# Reshaping a helical minibinder against a cupin type-2 domain-containing protein

The target, a cupin type-2 domain-containing protein: MDKANIFGNLAKDLTREQFEPIVSTDGVLVERITSKAHVTPAGQWYDQERSEWVMVMQGAAKLEFETGEMLLLKQGDYVNIDSHVKHRVAWTCEQAETIWLAVHY

The starting binder, 73 residues long: GEINRIIWKIDRFKRQVYPLMAAGVDPEELEKFKEEEAEEILKAIEEAAKKGSEKAKKKLEELKKKLEEIVAQ

Backbone model:
Amino acid sequence: MDKANIFGNLAKDLTREQFEPIVSTDGVLVERITSKAHVTPAGQWYDQERSEWVMVMQGAAKLEFETGEMLLLKQGDYVNIDSHVKHRVAWTCEQAETIWLAVHY
Amino acid sequence: GEINRIIWKIDRFKRQVYPLMAAGVDPEELEKFKEEEAEEILKAIEEAAKKGSEKAKKKLEELKKKLEEIVAQ
Repeated sequence: MDKANIFGNLAKDLTREQFEPIVSTDGVLVERITSKAHVTPAGQWYDQERSEWVMVMQGAAKLEFETGEMLLLKQGDYVNIDSHVKHRVAWTCEQAETIWLAVHY
Repeated sequence: GEINRIIWKIDRFKRQVYPLMAAGVDPEELEKFKEEEAEEILKAIEEAAKKGSEKAKKKLEELKKKLEEIVAQ
């Protein structure tokens, strides 16, 4: 087993949001997500088969839900999104990387 | 199993495509990315369907339709 640091060895190319699996099993996906100014287009929604627990480890982001609810997530904030709950990333910080820890279950 | 991994690949694909659309990247680059990523996922769907039960094949056909919807964006 090898120790790693969620802040270490970030992808250099952030033209696209980066998704890096940490643990991948039949029932659980744990991944690091790195964002910088990436957003989901208004009117488009993620509608996922699996539940997702997600925490902002660094940076900041806003999530929008189909209900109209907006959640600002800063360092240390987390939310659990049940399967099929429609959501999008409305904003991520432009000046620095936002690092997320996501658990799909 | 293979179906869960395909589900995650499709969700990840959508999360990669939509931000590029919002950023207004070169349409040719976006189309190339969509074609390359979708081809890989479609291949995984087809391979899983060869080995799957009838229930699994029905689910995989649903996933194929979701993939096609993302590509059509």

The binder's first helix lies across a surface of strands and loops. Its N-terminal end meets target D26, V28 and L29, its middle covers target F19 and Y46, and its far end reaches target R16 and the loop around P41. Helix 3 adds a salt bridge from binder K59 to target E49.

All structures and outcomes here are computed, so a prediction rather than an assay decides each verdict. Each trial modifies the best design so far, the incumbent, and substitutions always refer to the binder.

## Trial 1: R15Y, L20S, Q73V

R15 rests on target F19 and Y46, hydrogen-bonds to Q48 and H87, and pairs with E52. L20 lies against target T15 and R16, while Q73 grazes target Q44. The predicted effect on binding is unfavorable. No reliable pose emerges, though losing the arginine's polar network is a plausible cause.

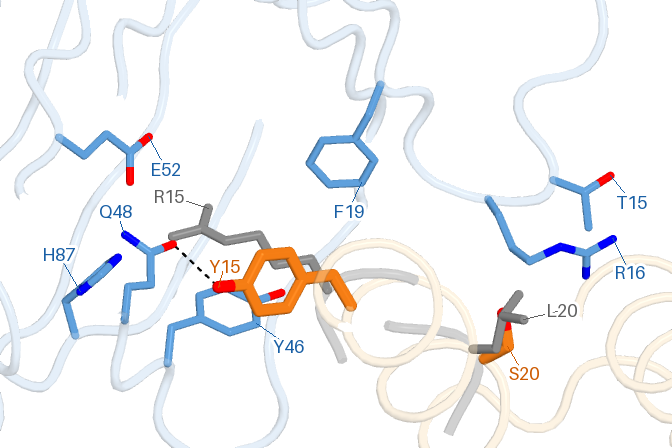
R15Y and L20S, with old side chains gray and new ones orange, beside target R16, F19, Y46 and E52 in blue. Throughout, dashed lines are the polar contacts of just the one model drawn; only those that persist from model to model count as bonds in the text.

## Trial 2: I7L, R15K, F33A

I7 touches target E49, F33 touches target R16, and R15 holds its network around target Y46. Versus the incumbent, this variant is probably the weaker binder. Its placement is uncertain, and the three effects cannot be separated.

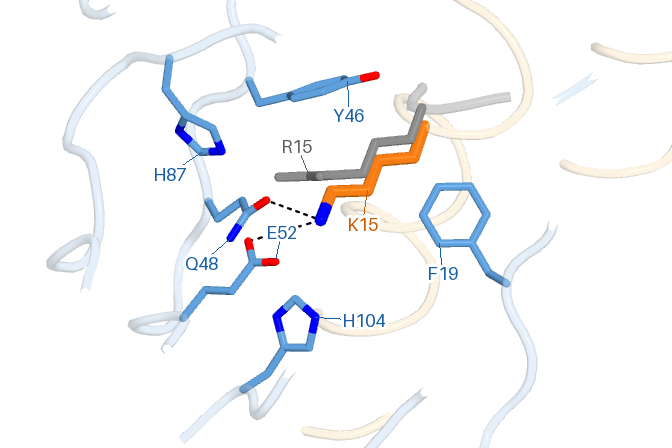
R15K among target F19, Y46, Q48, E52 and H87.

## Trial 3: L20N

L20, which leans on target T15 and R16, now changes alone. The variant is predicted to bind more loosely. There is no dependable pose to inspect, but a small amide may be a poor replacement for leucine's nonpolar surface.

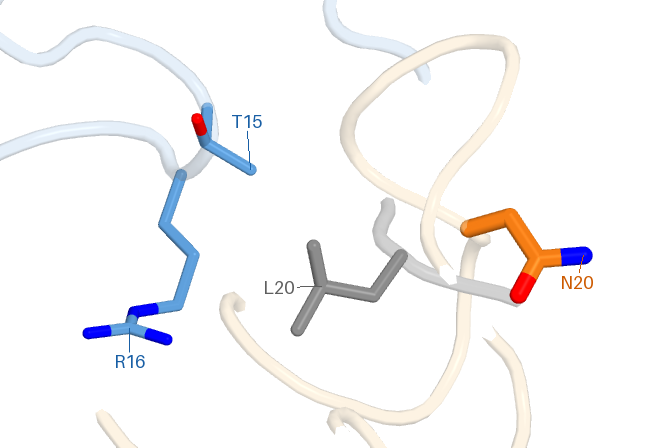
L20N beside target T15 and R16.

## Trial 4: I7L

I7 sits against target E49, and leucine merely moves its branch point. The variant is dropped, with worse binding expected. The complex is too uncertain for contacts to explain the cost of so conservative a change.

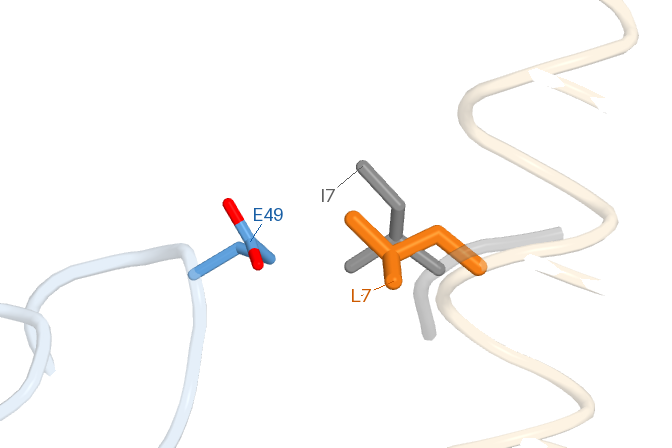
I7L next to target E49.

## Trial 5: R15K, F33M

R15 bridges to target E52 amid its other contacts, and F33 rests on target R16. Introduced together, these substitutions are predicted to impair binding, and the starting design remains the incumbent. The pose is unresolved. Lysine keeps the charge but lacks arginine's flat, multiply donating guanidinium, which may matter, although F33M could also be responsible.

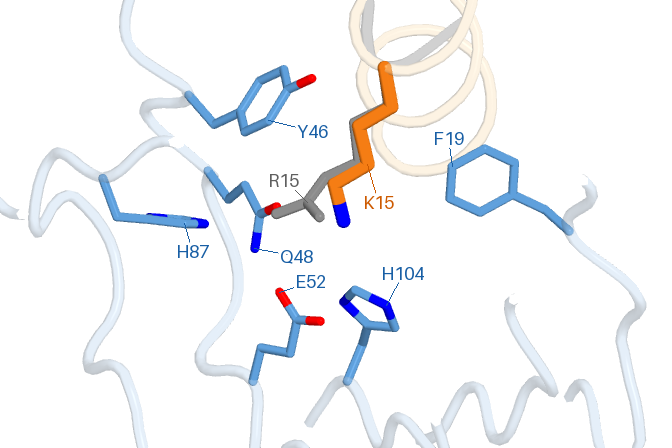
R15K with target F19, Y46, E52 and H104.

## Trial 6: N4D, Y18L, P19Q

N4 hydrogen-bonds to the backbone of target D26. Y18 covers target T40, P41 and Q44, bonding to the last, and P19 touches target H38 and V39. The computed effect is favorable, and all three substitutions carry forward.

D4 now pairs with target R50 and bonds to the G27 backbone. L18 lies against target T40, Q44 and Y46, while Q19 hydrogen-bonds to target E17 and Y46. Binder R15 gains a salt bridge to target E17 but loses its bond to Q48. The new polar partners may help, as may removing a proline from a helix, but no substitution can be credited alone.

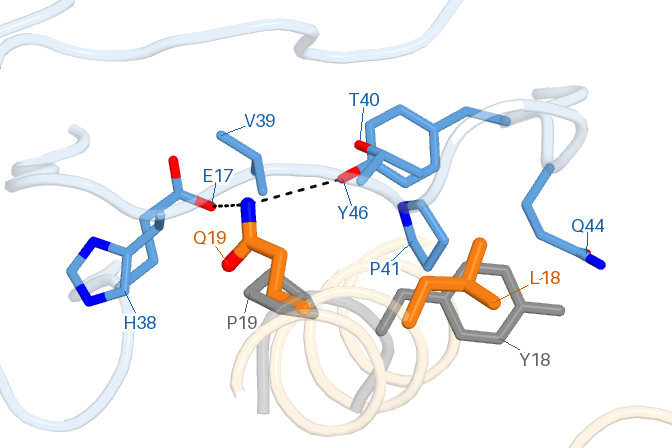
Y18L and P19Q near target E17, H38, T40, Q44 and Y46.

## Trial 7: R15T, Q19M

R15 pairs with target E17 and covers F19 and Y46, while binder Q19 bonds to target E17 and Y46. Against the incumbent, this is predicted to be a far weaker binder. It has no trustworthy pose. Threonine is probably too short to replace arginine, and methionine cannot reproduce the amide's hydrogen bonds.

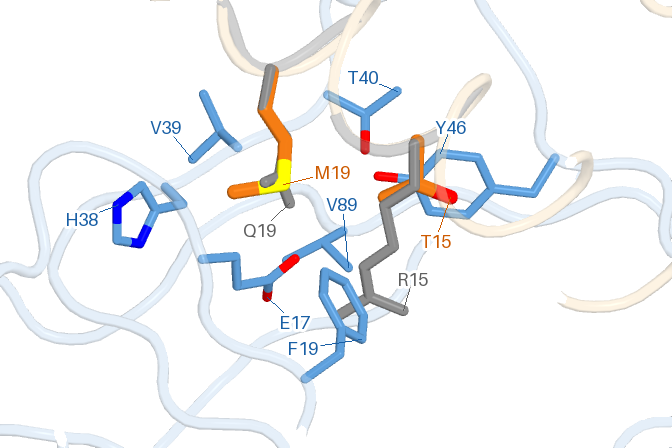
R15T and Q19M beside target E17, F19, H38 and Y46.

## Trial 8: W8F, K14R

W8 lies on target G27, V28, L29 and H104, and K14 bonds to the backbone of target W45. The pair comes out as probably tighter and joins the incumbent.

F8 contacts target L29 and R50. R14 keeps the backbone bond and adds one to target Q44. Binder D11 gains a bond to the target E49 backbone, although R15 loses its bridge to target E17. The smaller ring may seat the helix better, and arginine can serve two acceptors at once.

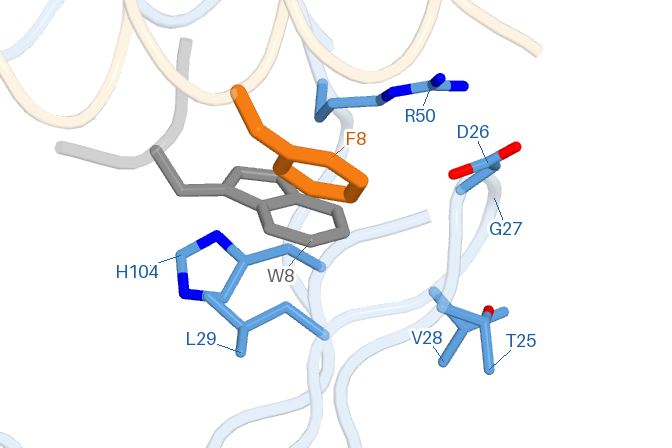
W8F against target V28, L29, R50 and H104.

## Trial 9: Q16E

Q16 has no persistent target contact in the incumbent. The variant is a keeper, with better predicted binding. E16 makes no lasting contact either, so the interface contacts do not explain the gain.

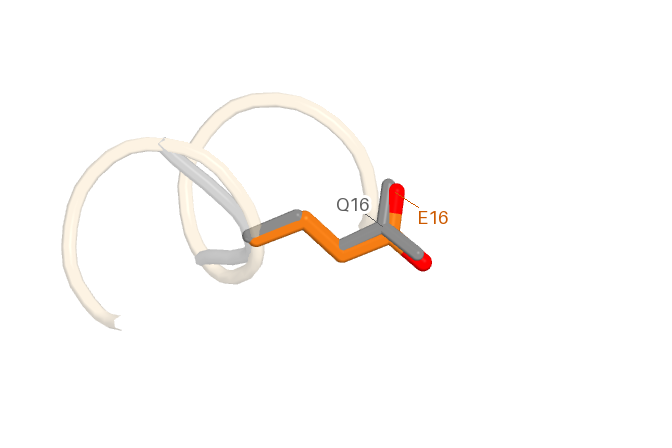
Q16E, with no target residue near enough to draw.

## Trial 10: I3E, L60F, A72E

I3 in helix 1 and L60 and A72 in helix 3 all lack stable target contacts. Together, the substitutions have essentially no effect on modelled binding and are not retained. The new side chains also stay off the target, which probably accounts for the tie.

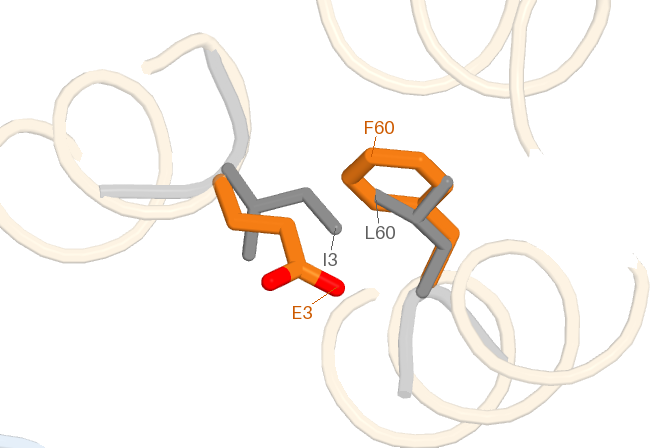
I3E and L60F, with no target residue within drawing range.

## Trial 11: F8T, L63N, K66Y

F8 rests on target L29. In helix 3, L63 touches target E49, and K66 engages both the carboxylate and backbone of target D47. The prediction is strongly unfavorable.

T8 bonds to target R50, N63 only brushes target E49, and Y66 bonds to the target backbone at D47 and Q48 while touching H84. Binder R14 loses both its hydrogen bonds. The new bonds apparently cannot repay those losses, the missing ring and the broken salt bridge.

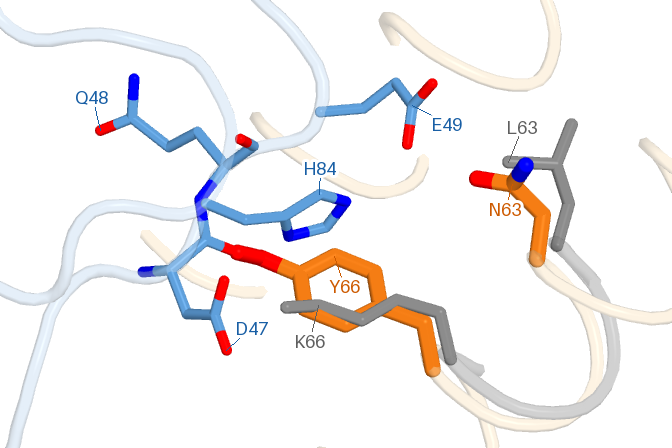
K66Y and L63N near target D47, Q48, E49 and H84.

## Trial 12: E2R, I7E, A56S

I7 lies against target E49 and R50, whereas E2 and A56 have no regular target partner. Versus the incumbent, this variant is probably the stronger binder, and it takes over.

E7 preserves the packing and adds a salt bridge to target R50, despite the nearby negative charge of E49. Binder D4 now also lies against target R50, and F8 reaches target H104. Since R2 and S56 stay clear of the target, I7E is the likeliest contributor, though it is not tested alone.

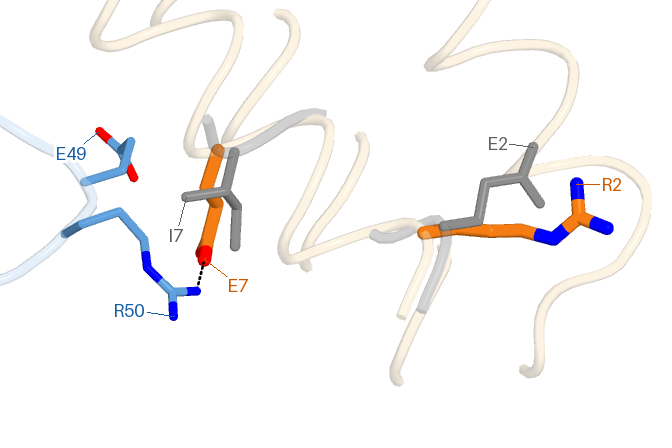
I7E and E2R, shown with target E49 and R50.

## Trial 13: R14K, M21R, K66L

R14 bonds to target Q44 and W45, M21 touches target Q44, and K66 pairs with target D47 and E49. The variant registers as probably much looser than the incumbent. It cannot be placed reliably, but leucine offers the acidic loop no charge, and lysine may not sustain both of R14's bonds.

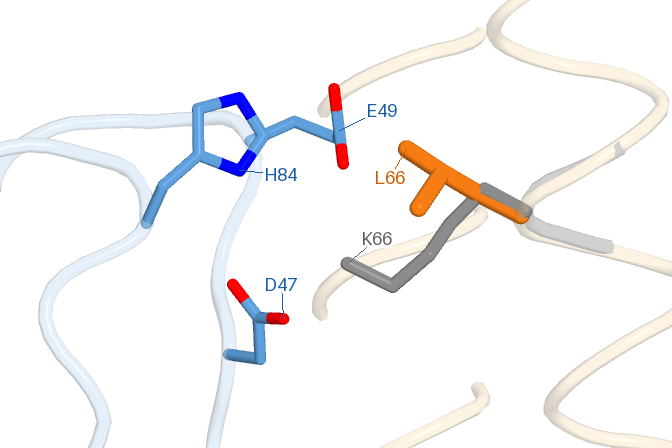
K66L beside target D47, E49 and H84.

## Trial 14: F8Y, L18V

F8 nestles among target G27, V28, L29, R50 and H104, and L18 contacts target Q44 and Y46. This one is dropped, with far worse binding predicted. Without a credible pose I can only suggest that the added hydroxyl fits poorly, or that the shorter, β-branched valine weakens the packing and the helix.

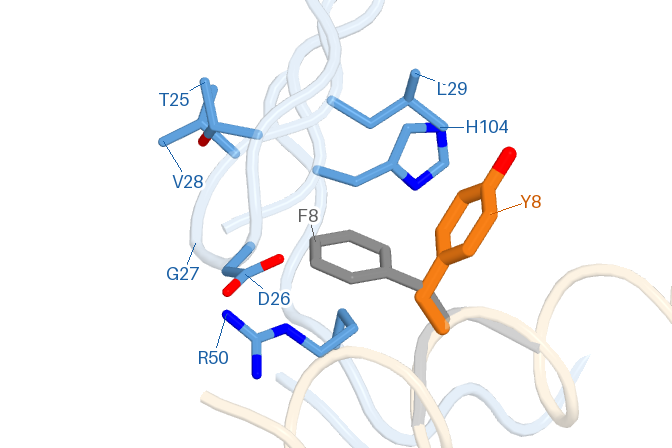
F8Y among target G27, V28, L29, R50 and H104.

## Trial 15: R14D

R14 hydrogen-bonds to target Q44 and the W45 backbone. On its own, R14D is predicted to impair binding severely. No clear pose results. Aspartate is short and cannot donate those bonds, and nearby target D47 may repel it.

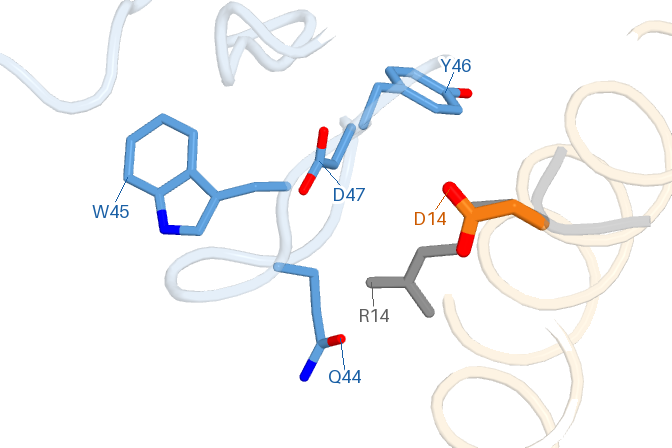
R14D facing target Q44, W45, Y46 and D47.

## Trial 16: R5I, E7L, L20G

R5 pairs with target D26 and E7 with target R50, while L20 now only skims target R16. The modelled effect is unfavorable.

I5 and L7 keep the packing but forfeit both salt bridges, G20 has no stable contact, and binder R14 loses its bond to target Q44. The missing charge pairs are a plausible cause, and glycine may also loosen the helix.

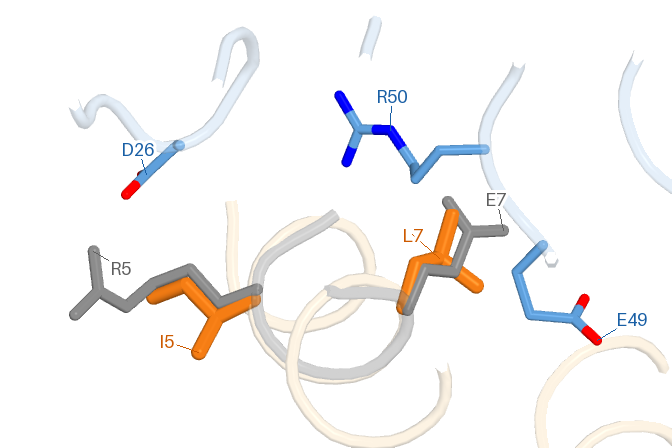
E7L and R5I near target D26, E49 and R50.

## Trial 17: R14Y

Tyrosine replaces the arginine that links target Q44 and the W45 backbone. Compared with the incumbent, the variant is probably a much weaker binder. Its pose is undetermined. Since neutral tyrosine fares badly too, aspartate's cost is unlikely to be repulsion alone, and the site seems to prefer a long, flexible, cationic donor.

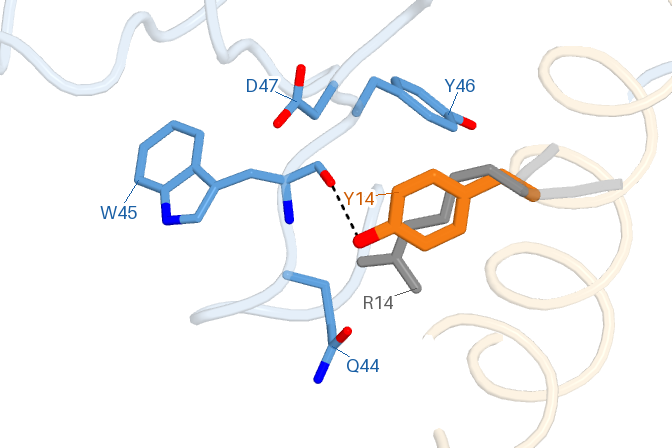
R14Y alongside target Q44, W45, Y46 and D47.

## The final design

The best design comes from trial 12 and carries E2R, N4D, I7E, W8F, K14R, Q16E, Y18L, P19Q and A56S. It is predicted to bind far better than the start, with a confidently modelled interface.

Its sequence: GRIDRIEFKIDRFRREVLQLMAAGVDPEELEKFKEEEAEEILKAIEEAAKKGSEKSKKKLEELKKKLEEIVAQ

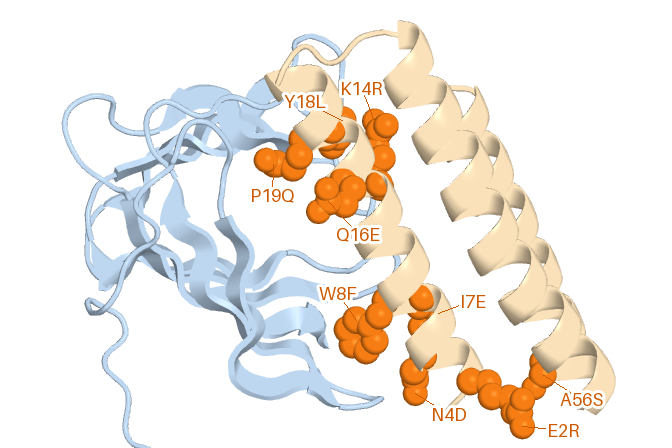
The final complex, with the target pale blue, the binder pale orange and side chains that differ from the start as orange spheres.

## What this target wants

The predictions favor an interface carried by helix 1. The clearest preference is for arginine at binder position 14, bonding to target Q44 and the W45 backbone. Arginine also appears favored at 15, where it finally covers target F19 and Y46 and pairs with E31, though it is never changed alone.

Grouped substitutions point to acidic residues at binder positions 4 and 7 for target R50, arginine at 5 for target D26, and phenylalanine at 8 for the patch around target L29. They likewise support leucine at 18 against target Y46 and glutamine at 19 for target E17. From helix 3, binder K59, L63 and K66 meet the target's acidic D47 and E49 loop. Glutamate at binder position 16 helps without an evident contact.

The predictions argue against aspartate or tyrosine at 14, leucine at 7 and asparagine at 20. Less directly, they disfavor replacing binder R15, putting threonine or tyrosine at 8, and trading the salt bridges at 5, 7 and 66 for uncharged side chains.